A glutamate near the amino terminus stood out at this site, a negative charge on a helix that also carried an isoleucine and a leucine. It belonged to the target, a DUF1652 domain-containing protein from Pseudomonas.

Target sequence: MMTISFQEARQIIELSFVPLACECKEEEQGITVRLFHAQSGEPQLVVTAIAPERYASIRAISQLVLEIRQELSVAKLRKQMSYSL

The binder began as this 69-residue, three-helix minibinder: DAFLESLVRNGGSLETMSRMLIAMEQILAAREAARRAAGLKPSDRSPEDEEDIRLSREFRAFIRRLANS

Backbone model:
């Protein structure tokens, strides 16, 4: 009752990345978040093994979303820099 | 708040932030309704529940400021 359920966390996380499609899959030790273009299905980022405490509260989920957005930006930059190097 | 400003700077848009707020408010409203149906009082809220409510309120205020700037 004091913690956010997986379904509640999924609702916040998936809405936070629109228009990118976001799939949250509950697994044995936490969740995996997949971000991809909704129309093409082209994968953009996969974050695995997200521990339950990272989505157990509104504050935790907000921090998690921020970190995933930062990883998405870094992944895009690394791909561009890899081609330039 | 510095956290919320960081979220916007790191790829959040006003639309994205508004969607997050709507989802948060729906969850908090459903939880509050469930508490009242179970006969729980506001004094029965945990520190974590209080923090979630406060953060949601701060988030709404921040989005309103951003929309008006």
């Amino acid at each position: 009752m004091m913690t956010i359920s997986f379904q509640e966390a999924r609702q916040i996380i998936e809405l936070s990345f629109v228009p990118l499609a976001c799939e949250c899959k509950e697994e044995e030790q936490g969740i995996t978040v997949r971000l991809f273009h909704a129309q093409s299905g082209e994968p953009q980022l996969v974050v695995t093994a997200i521990a339950p405490e990272r989505y157990a509260s509104i504050r935790a989920i907000s921090q998690l979303v921020l970190e995933i957005r930062q990883e998405l930006s870094v992944a895009k930059l690394r791909k561009q820099m890899s081609y330039s190097l | 708040d510095a956290f919320l400003e960081s979220l916007v700077r790191n790829g959040g848009s006003l639309e994205t932030m508004s969607r997050m707020l709507i989802a948060m408010e729906q969850i908090l409203a459903a939880r509050e309704a469930a508490r009242r149906a179970a006969g729980l009082k506001p004094s029965d809220r945990s520190p974590e529940d209080e923090e979630d409510i406060r953060l949601s309120r701060e988030f709404r205020a921040f989005i309103r400021r951003l929309a008006n700037s």

Every structure and binding outcome here came from computation rather than experiment. All mutations were made in the binder, and each mutant was built from and compared with the current lead, the best design up to that point.

When Ala23 to Leu, Arg31 to Met and Glu51 to Ile were introduced into the starting design, predicted binding was essentially unchanged. The first two lay in helix 2 and the third in helix 3. Neither design could be placed reliably on the target, so no contacts explained why losing two charges mattered so little.

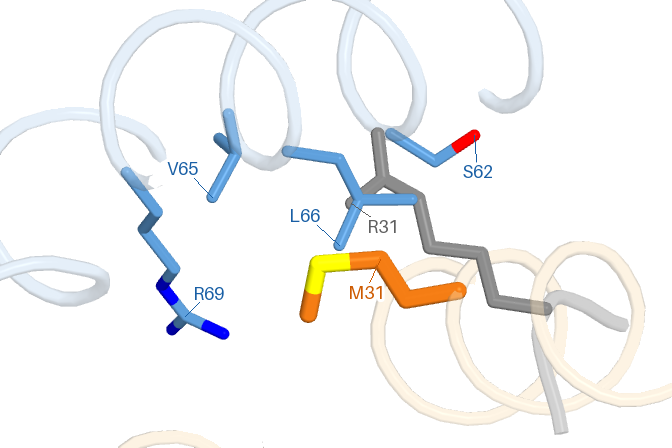
Arg31 to Met, with the old binder laid onto the new pose, showing the old side chain in gray, the new one in orange and target Ser62, Val65, Leu66 and Arg69 in blue. These views use one predicted model apiece and draw its polar contacts as dashes; the text follows the consensus of the predictions, so the two can differ.

The Asn10 to Val mutant was compared with the current lead, and its computed binding was judged equivalent. Exchanging a polar amide in helix 1 for a small hydrophobic branch left the binding mode unresolved.

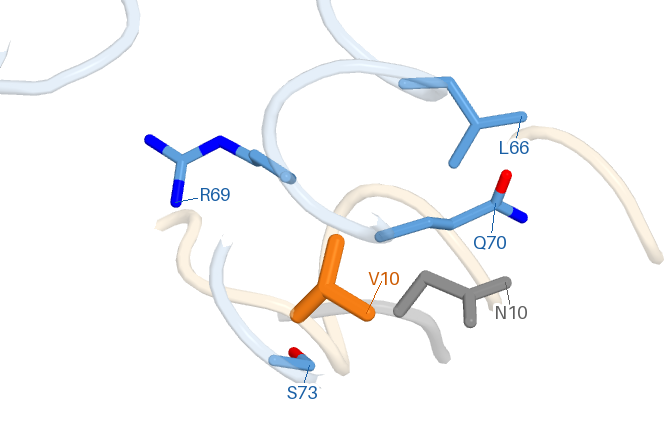
Asn10 to Val, with target Leu66, Arg69, Gln70 and Ser73.

With Ile27 to Thr, the binder was expected to hold the target much as the current lead did. Threonine made this helix 2 position smaller and more polar, but no definite orientation on the target emerged.

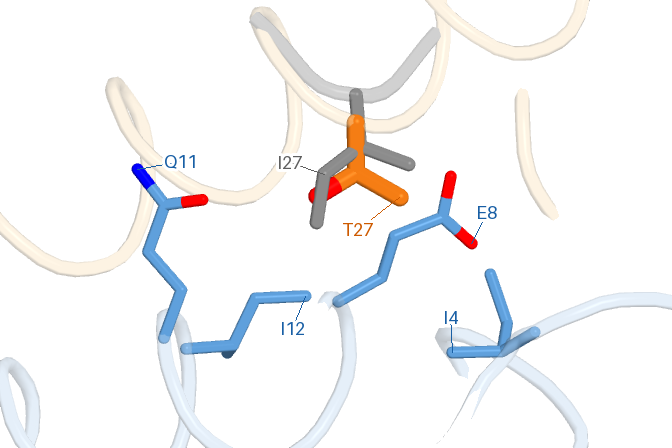
Ile27 to Thr, with target Ile4, Glu8, Gln11 and Ile12.

Introducing Ile53 to Leu left modelled binding about the same. This helix 3 mutation only moved a branch point, preserving size and hydrophobicity, and the pose stayed uncertain.

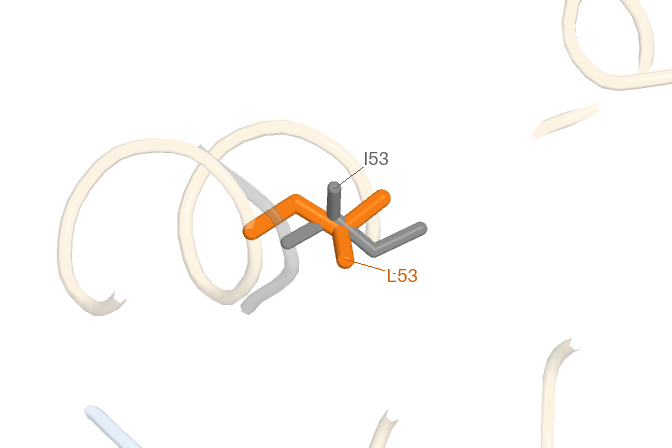
Ile53 to Leu, with no target residue close enough to be drawn.

A mutant combining Phe3 to Asn, Met20 to Gln and Arg31 to Tyr was judged worse in predicted binding. Hydrophobic side chains in helices 1 and 2 became amides, and a positive charge gave way to a ring. Losing nonpolar surface may have hurt, but there were no dependable contacts to check, and the three effects could not be separated.

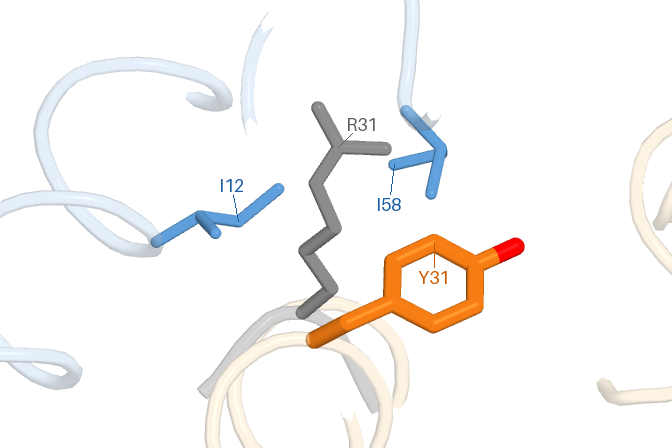
Arg31 to Tyr, with the old binder laid onto the new pose and target Ile12 and Ile58 drawn.

With Arg31 to Glu alone, the binder was predicted to bind more loosely. Reversing this helix 2 charge suggested that an acid was unwelcome there, although neither model was reliable enough to identify a partner that might repel it.

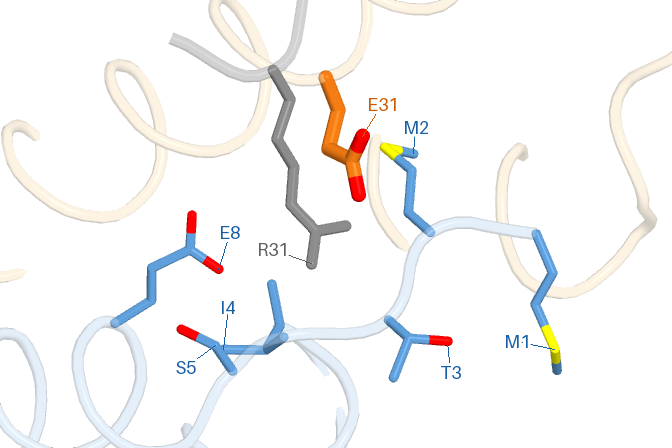
Arg31 to Glu, with target Met1 through Ser5 and Glu8.

When Leu40 to Met was introduced, computed binding hardly moved. One hydrophobic side chain replaced another in a binder loop, and the complex remained poorly defined.

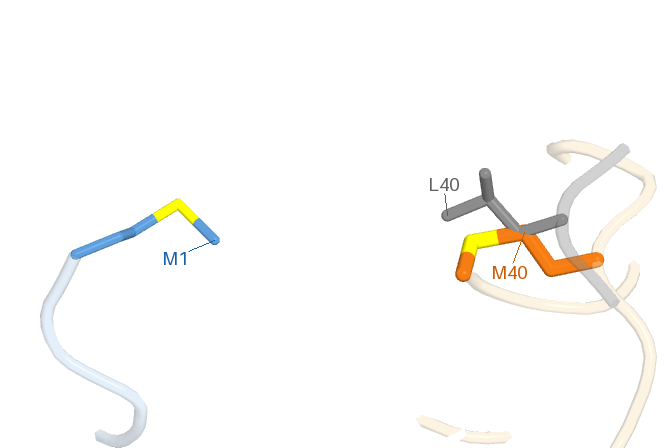
Leu40 to Met, with target Met1.

The mutant carrying Ala23 to Leu, Met24 to Ser and Leu55 to Ser ranked below the current lead in predicted binding. It added bulk in helix 2 while cutting two large hydrophobic residues, in helices 2 and 3, down to serine. Without a trustworthy pose, the loss could not be traced to any one mutation, and the starting design remained the current lead.

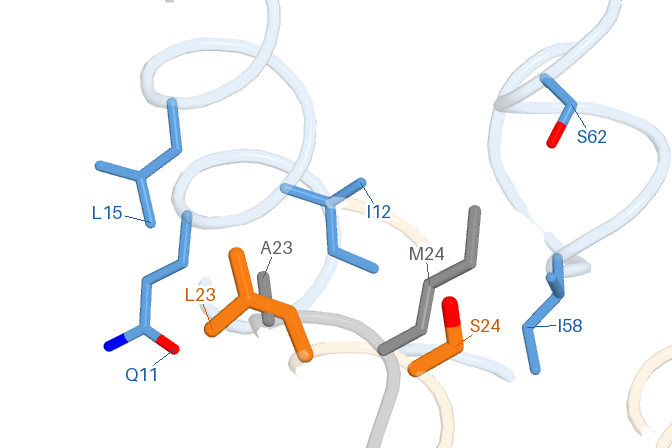
Ala23 to Leu and Met24 to Ser, with target Gln11, Ile12, Leu15, Ile58 and Ser62.

With Ile27 to Val, the binder was predicted to bind more tightly. Where the isoleucine design had lacked a reliable placement, Val27 now rested against target Glu8, Gln11 and Ile12. Valine is one carbon shorter than isoleucine and close in shape to threonine, which had not helped. The likely inference was that this patch suited a side chain both compact and nonpolar. The mutant became the current lead.

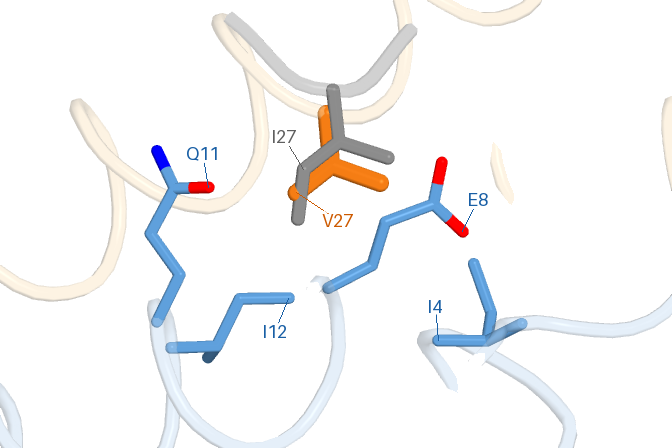
Ile27 to Val, with target Ile4, Glu8, Gln11 and Ile12.

When Arg35 to Pro was introduced into this new lead, modelled binding weakened. Arg35 had lain against target Met2, whereas the mutant could no longer be positioned with confidence. Proline lacks the backbone amide hydrogen that a helix uses for hydrogen bonding, so it may have distorted helix 2 as well as removing a contact.

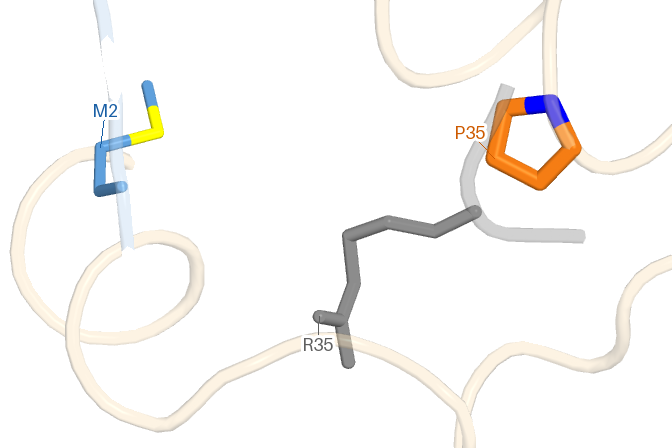
Arg35 to Pro, with target Met2.

The Arg31 to Ala mutant was judged far worse in computed binding. From helix 2, Arg31 had formed a salt bridge with target Glu8, donated hydrogen bonds to the backbone of target Met2 and Thr3, and packed against Met2, Ile4 and Glu8. Arginine can do all this because it carries a charged, hydrogen-bonding tip on a long stem. Alanine offered neither reach nor charge, and the defined pose disappeared. The acidic partner also offered a plausible reason for the earlier setback with glutamate, while methionine had perhaps been tolerated because there was then no settled interface to lose.

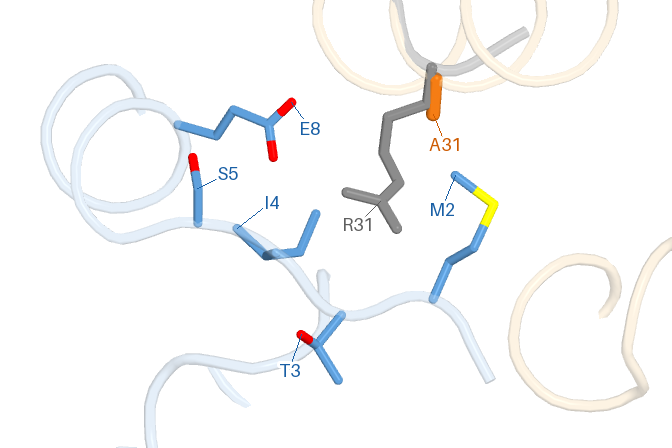
Arg31 to Ala, with the mutant laid onto the earlier design's pose and target Met2 through Ser5 and Glu8 drawn.

With Ala23 to Met, the binder was expected to bind far more loosely. The methyl group of Ala23 had sat against target Ile12, and the mutant had no dependable pose. Helix 2 probably approached the target too closely here to admit a long side chain, even a hydrophobic one. Leucine had been tried only in combinations and before any pose was established, so it said little about the space available.

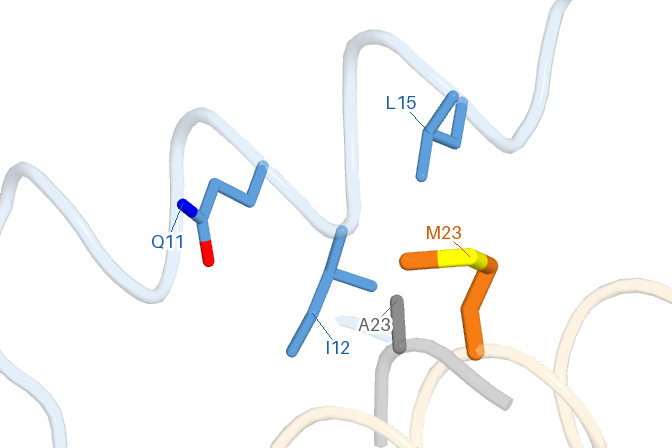
Ala23 to Met, with target Gln11, Ile12 and Leu15.

Introducing Met20 to Gly sharply weakened predicted binding. Met20 had reached from helix 2 to target Ser16, Ser62 and Val65, spanning two helical stretches of the site, and without it the placement became uncertain. Glycine presumably left that space empty, and its flexibility may also have loosened the binder's helix.

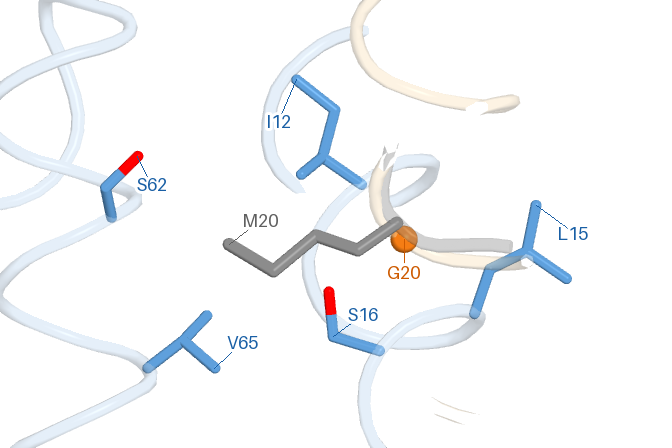
Met20 to Gly, with target Ile12, Leu15, Ser16, Ser62 and Val65.

The mutant with Met20 to Arg, Ala23 to Tyr and Glu51 to Gln was judged far worse in modelled binding, and it lost the defined pose. It put a charge where Met20 had packed, placed a large ring where Ala23 had met target Ile12, and neutralized the acid that had paired with target Arg59. Each was a plausible liability, but their shares were unknown.

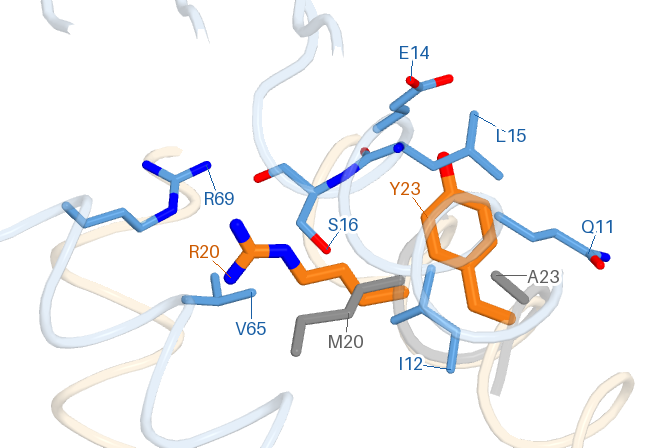
Met20 to Arg and Ala23 to Tyr, with the mutant laid onto the earlier design's pose and target residues including Ile12, Leu15, Ser16 and Val65.

With Gly12 to Leu, the binder was predicted to bind far more tightly. In the loop after helix 1, Gly12 had only grazed target Arg69, whereas Leu12 packed against target Leu66, pairing two hydrophobic side chains.

The neighboring contacts shifted too. Binder Phe3 moved from target Leu66 to Arg59, binder Leu7 gained contact with target Ser62, and the backbone of binder Asn10 formed a hydrogen bond to target Gln70. Hydrogen bonds were lost between the binder's Gly11 backbone and target Arg69, and between binder Thr16 and the target's Val18 backbone. The gain therefore seemed to reflect a reseating of helix 1 along with the new leucine contact. This mutant, carrying Leu12 and Val27, became the current lead.

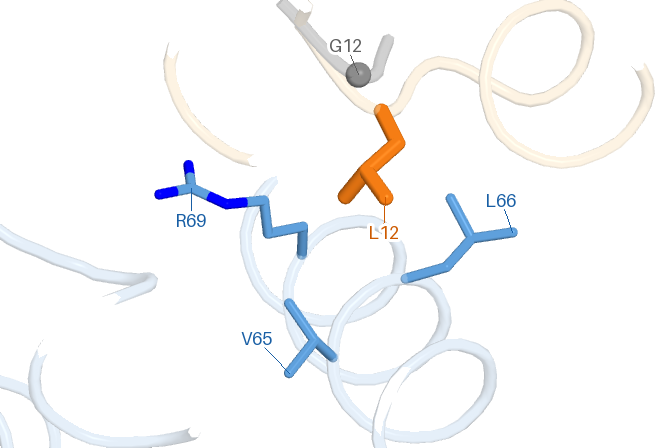
Gly12 to Leu, with the old binder laid onto the new pose and target Val65, Leu66 and Arg69 drawn.

When Ser46 to Phe was introduced, computed binding weakened. Ser46, in the loop before helix 3, had touched target Met2, but the phenylalanine found no consistent partner. Binder Leu7, Val27 and Leu28 also lost their respective contacts with target Leu66, Gln11 and Ile58, suggesting that the ring disturbed the fit well beyond its own loop.

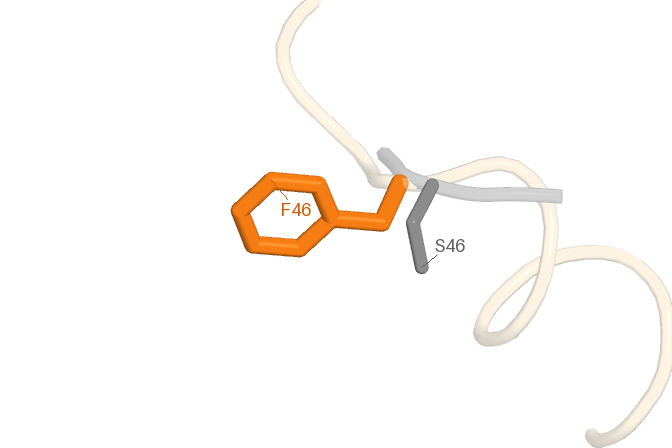
Ser46 to Phe, with the old binder laid onto the new pose and no target residue close enough to be drawn.

The mutant combining Ala23 to Phe, Val27 to Lys and Glu48 to Tyr was judged worse in predicted binding, and it sat differently on the target. Ala23 had contacted target Gln11, Ile12 and Leu15, while Phe23 traded Leu15 for Glu8. Lys27 left the valine's patch to lie against target Met2 and Ile4, hydrogen-bond to the Thr3 backbone and form a salt bridge with Glu8. In helix 3, Tyr48 kept no lasting contact where Glu48 had brushed target Met2. Attractive new interactions thus did not guarantee a better interface, perhaps because the larger side chains displaced helix 2.

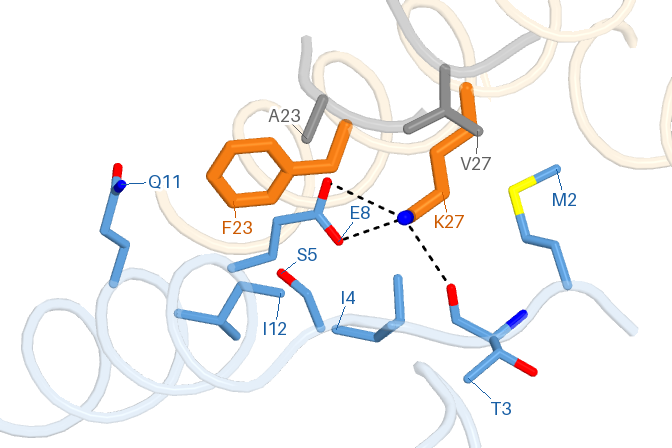
Val27 to Lys and Ala23 to Phe, with the old binder laid onto the new pose and target residues including Met2, Thr3, Glu8 and Ile12.

With Ala23 to Gly, Asp52 to Asn and Leu55 to Phe, the binder was expected to bind more tightly. Gly23 only skimmed target Gln11, Ile12 and Leu15, where alanine had packed. In helix 3, Asn52 kept the aspartate's packing against target Ile58 and the hydrogen bond to its backbone, but gave up target Ser57. Phe55 retained the leucine's contacts with target Ile58 and Arg59 and extended to Ser62.

Elsewhere, binder Arg31 gained a hydrogen bond to the target's Met2 backbone. Binder Phe3 and Met20 lost contact with target Ser62 and Ile12, respectively, and binder Glu51 lost its salt bridge to target Arg59. Broader coverage by the ring may have helped, but no mutation was tested alone, and all three were carried forward.

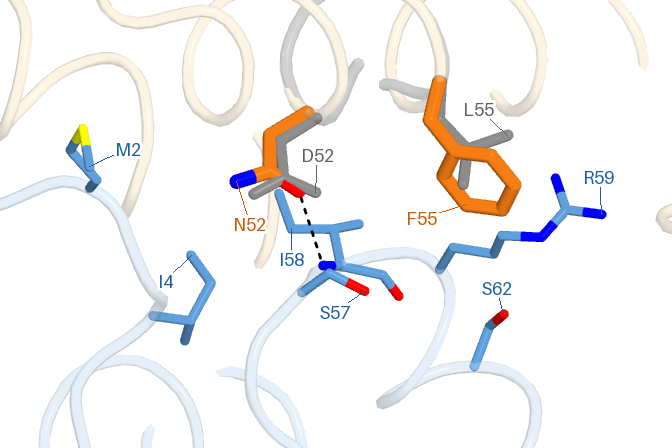
Asp52 to Asn and Leu55 to Phe, with target residues including Ser57, Ile58, Arg59 and Ser62.

That mutant ranked best overall, with a confidently modelled interface and far better predicted binding than the start. It carried Gly12 to Leu, Ala23 to Gly, Ile27 to Val, Asp52 to Asn and Leu55 to Phe.

Final sequence: DAFLESLVRNGLSLETMSRMLIGMEQVLAAREAARRAAGLKPSDRSPEDEENIRFSREFRAFIRRLANS

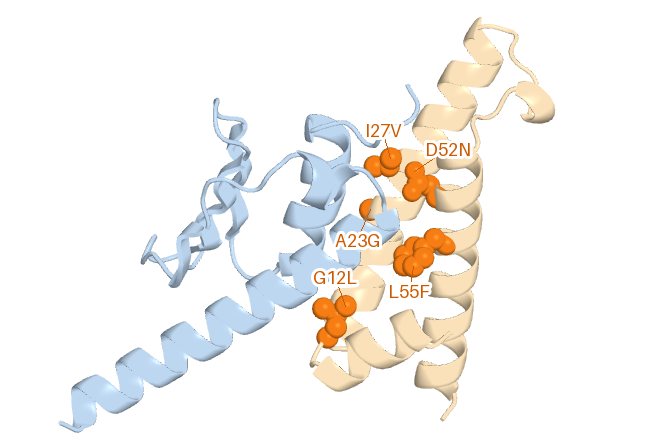
The whole final complex, with the target in pale blue, the binder in pale orange and the side chains that differ from the start as orange spheres.

Taken together, the predictions favored a closely fitted helix 2. It did best with a long, nonpolar methionine at position 20, alanine or glycine at 23, a compact valine at 27 against target Glu8, Gln11 and Ile12, and arginine at 31 to engage target Glu8 and the nearby backbone. Binder Met24 and Leu28 added packing on target Ile58, while binder Thr16, Arg19 and Gln26 supplied hydrogen bonds, although none of these five was tested individually.

Flanking that helix, the models favored hydrophobic cover for target Leu66, from binder Leu12 alongside Leu7, and a small serine at binder position 46 near target Met2. Binder Asn52 and Phe55 suited the region around target Ile58, with the caution that their support came only in combination with Gly23.

The predictions disfavored bulk at binder positions 23 and 46, stripping the side chain from 20, alanine or an acid at 31, and proline at 35. Hydrophobic size was favored where the target appeared to leave room for it, and small side chains where the helices came close.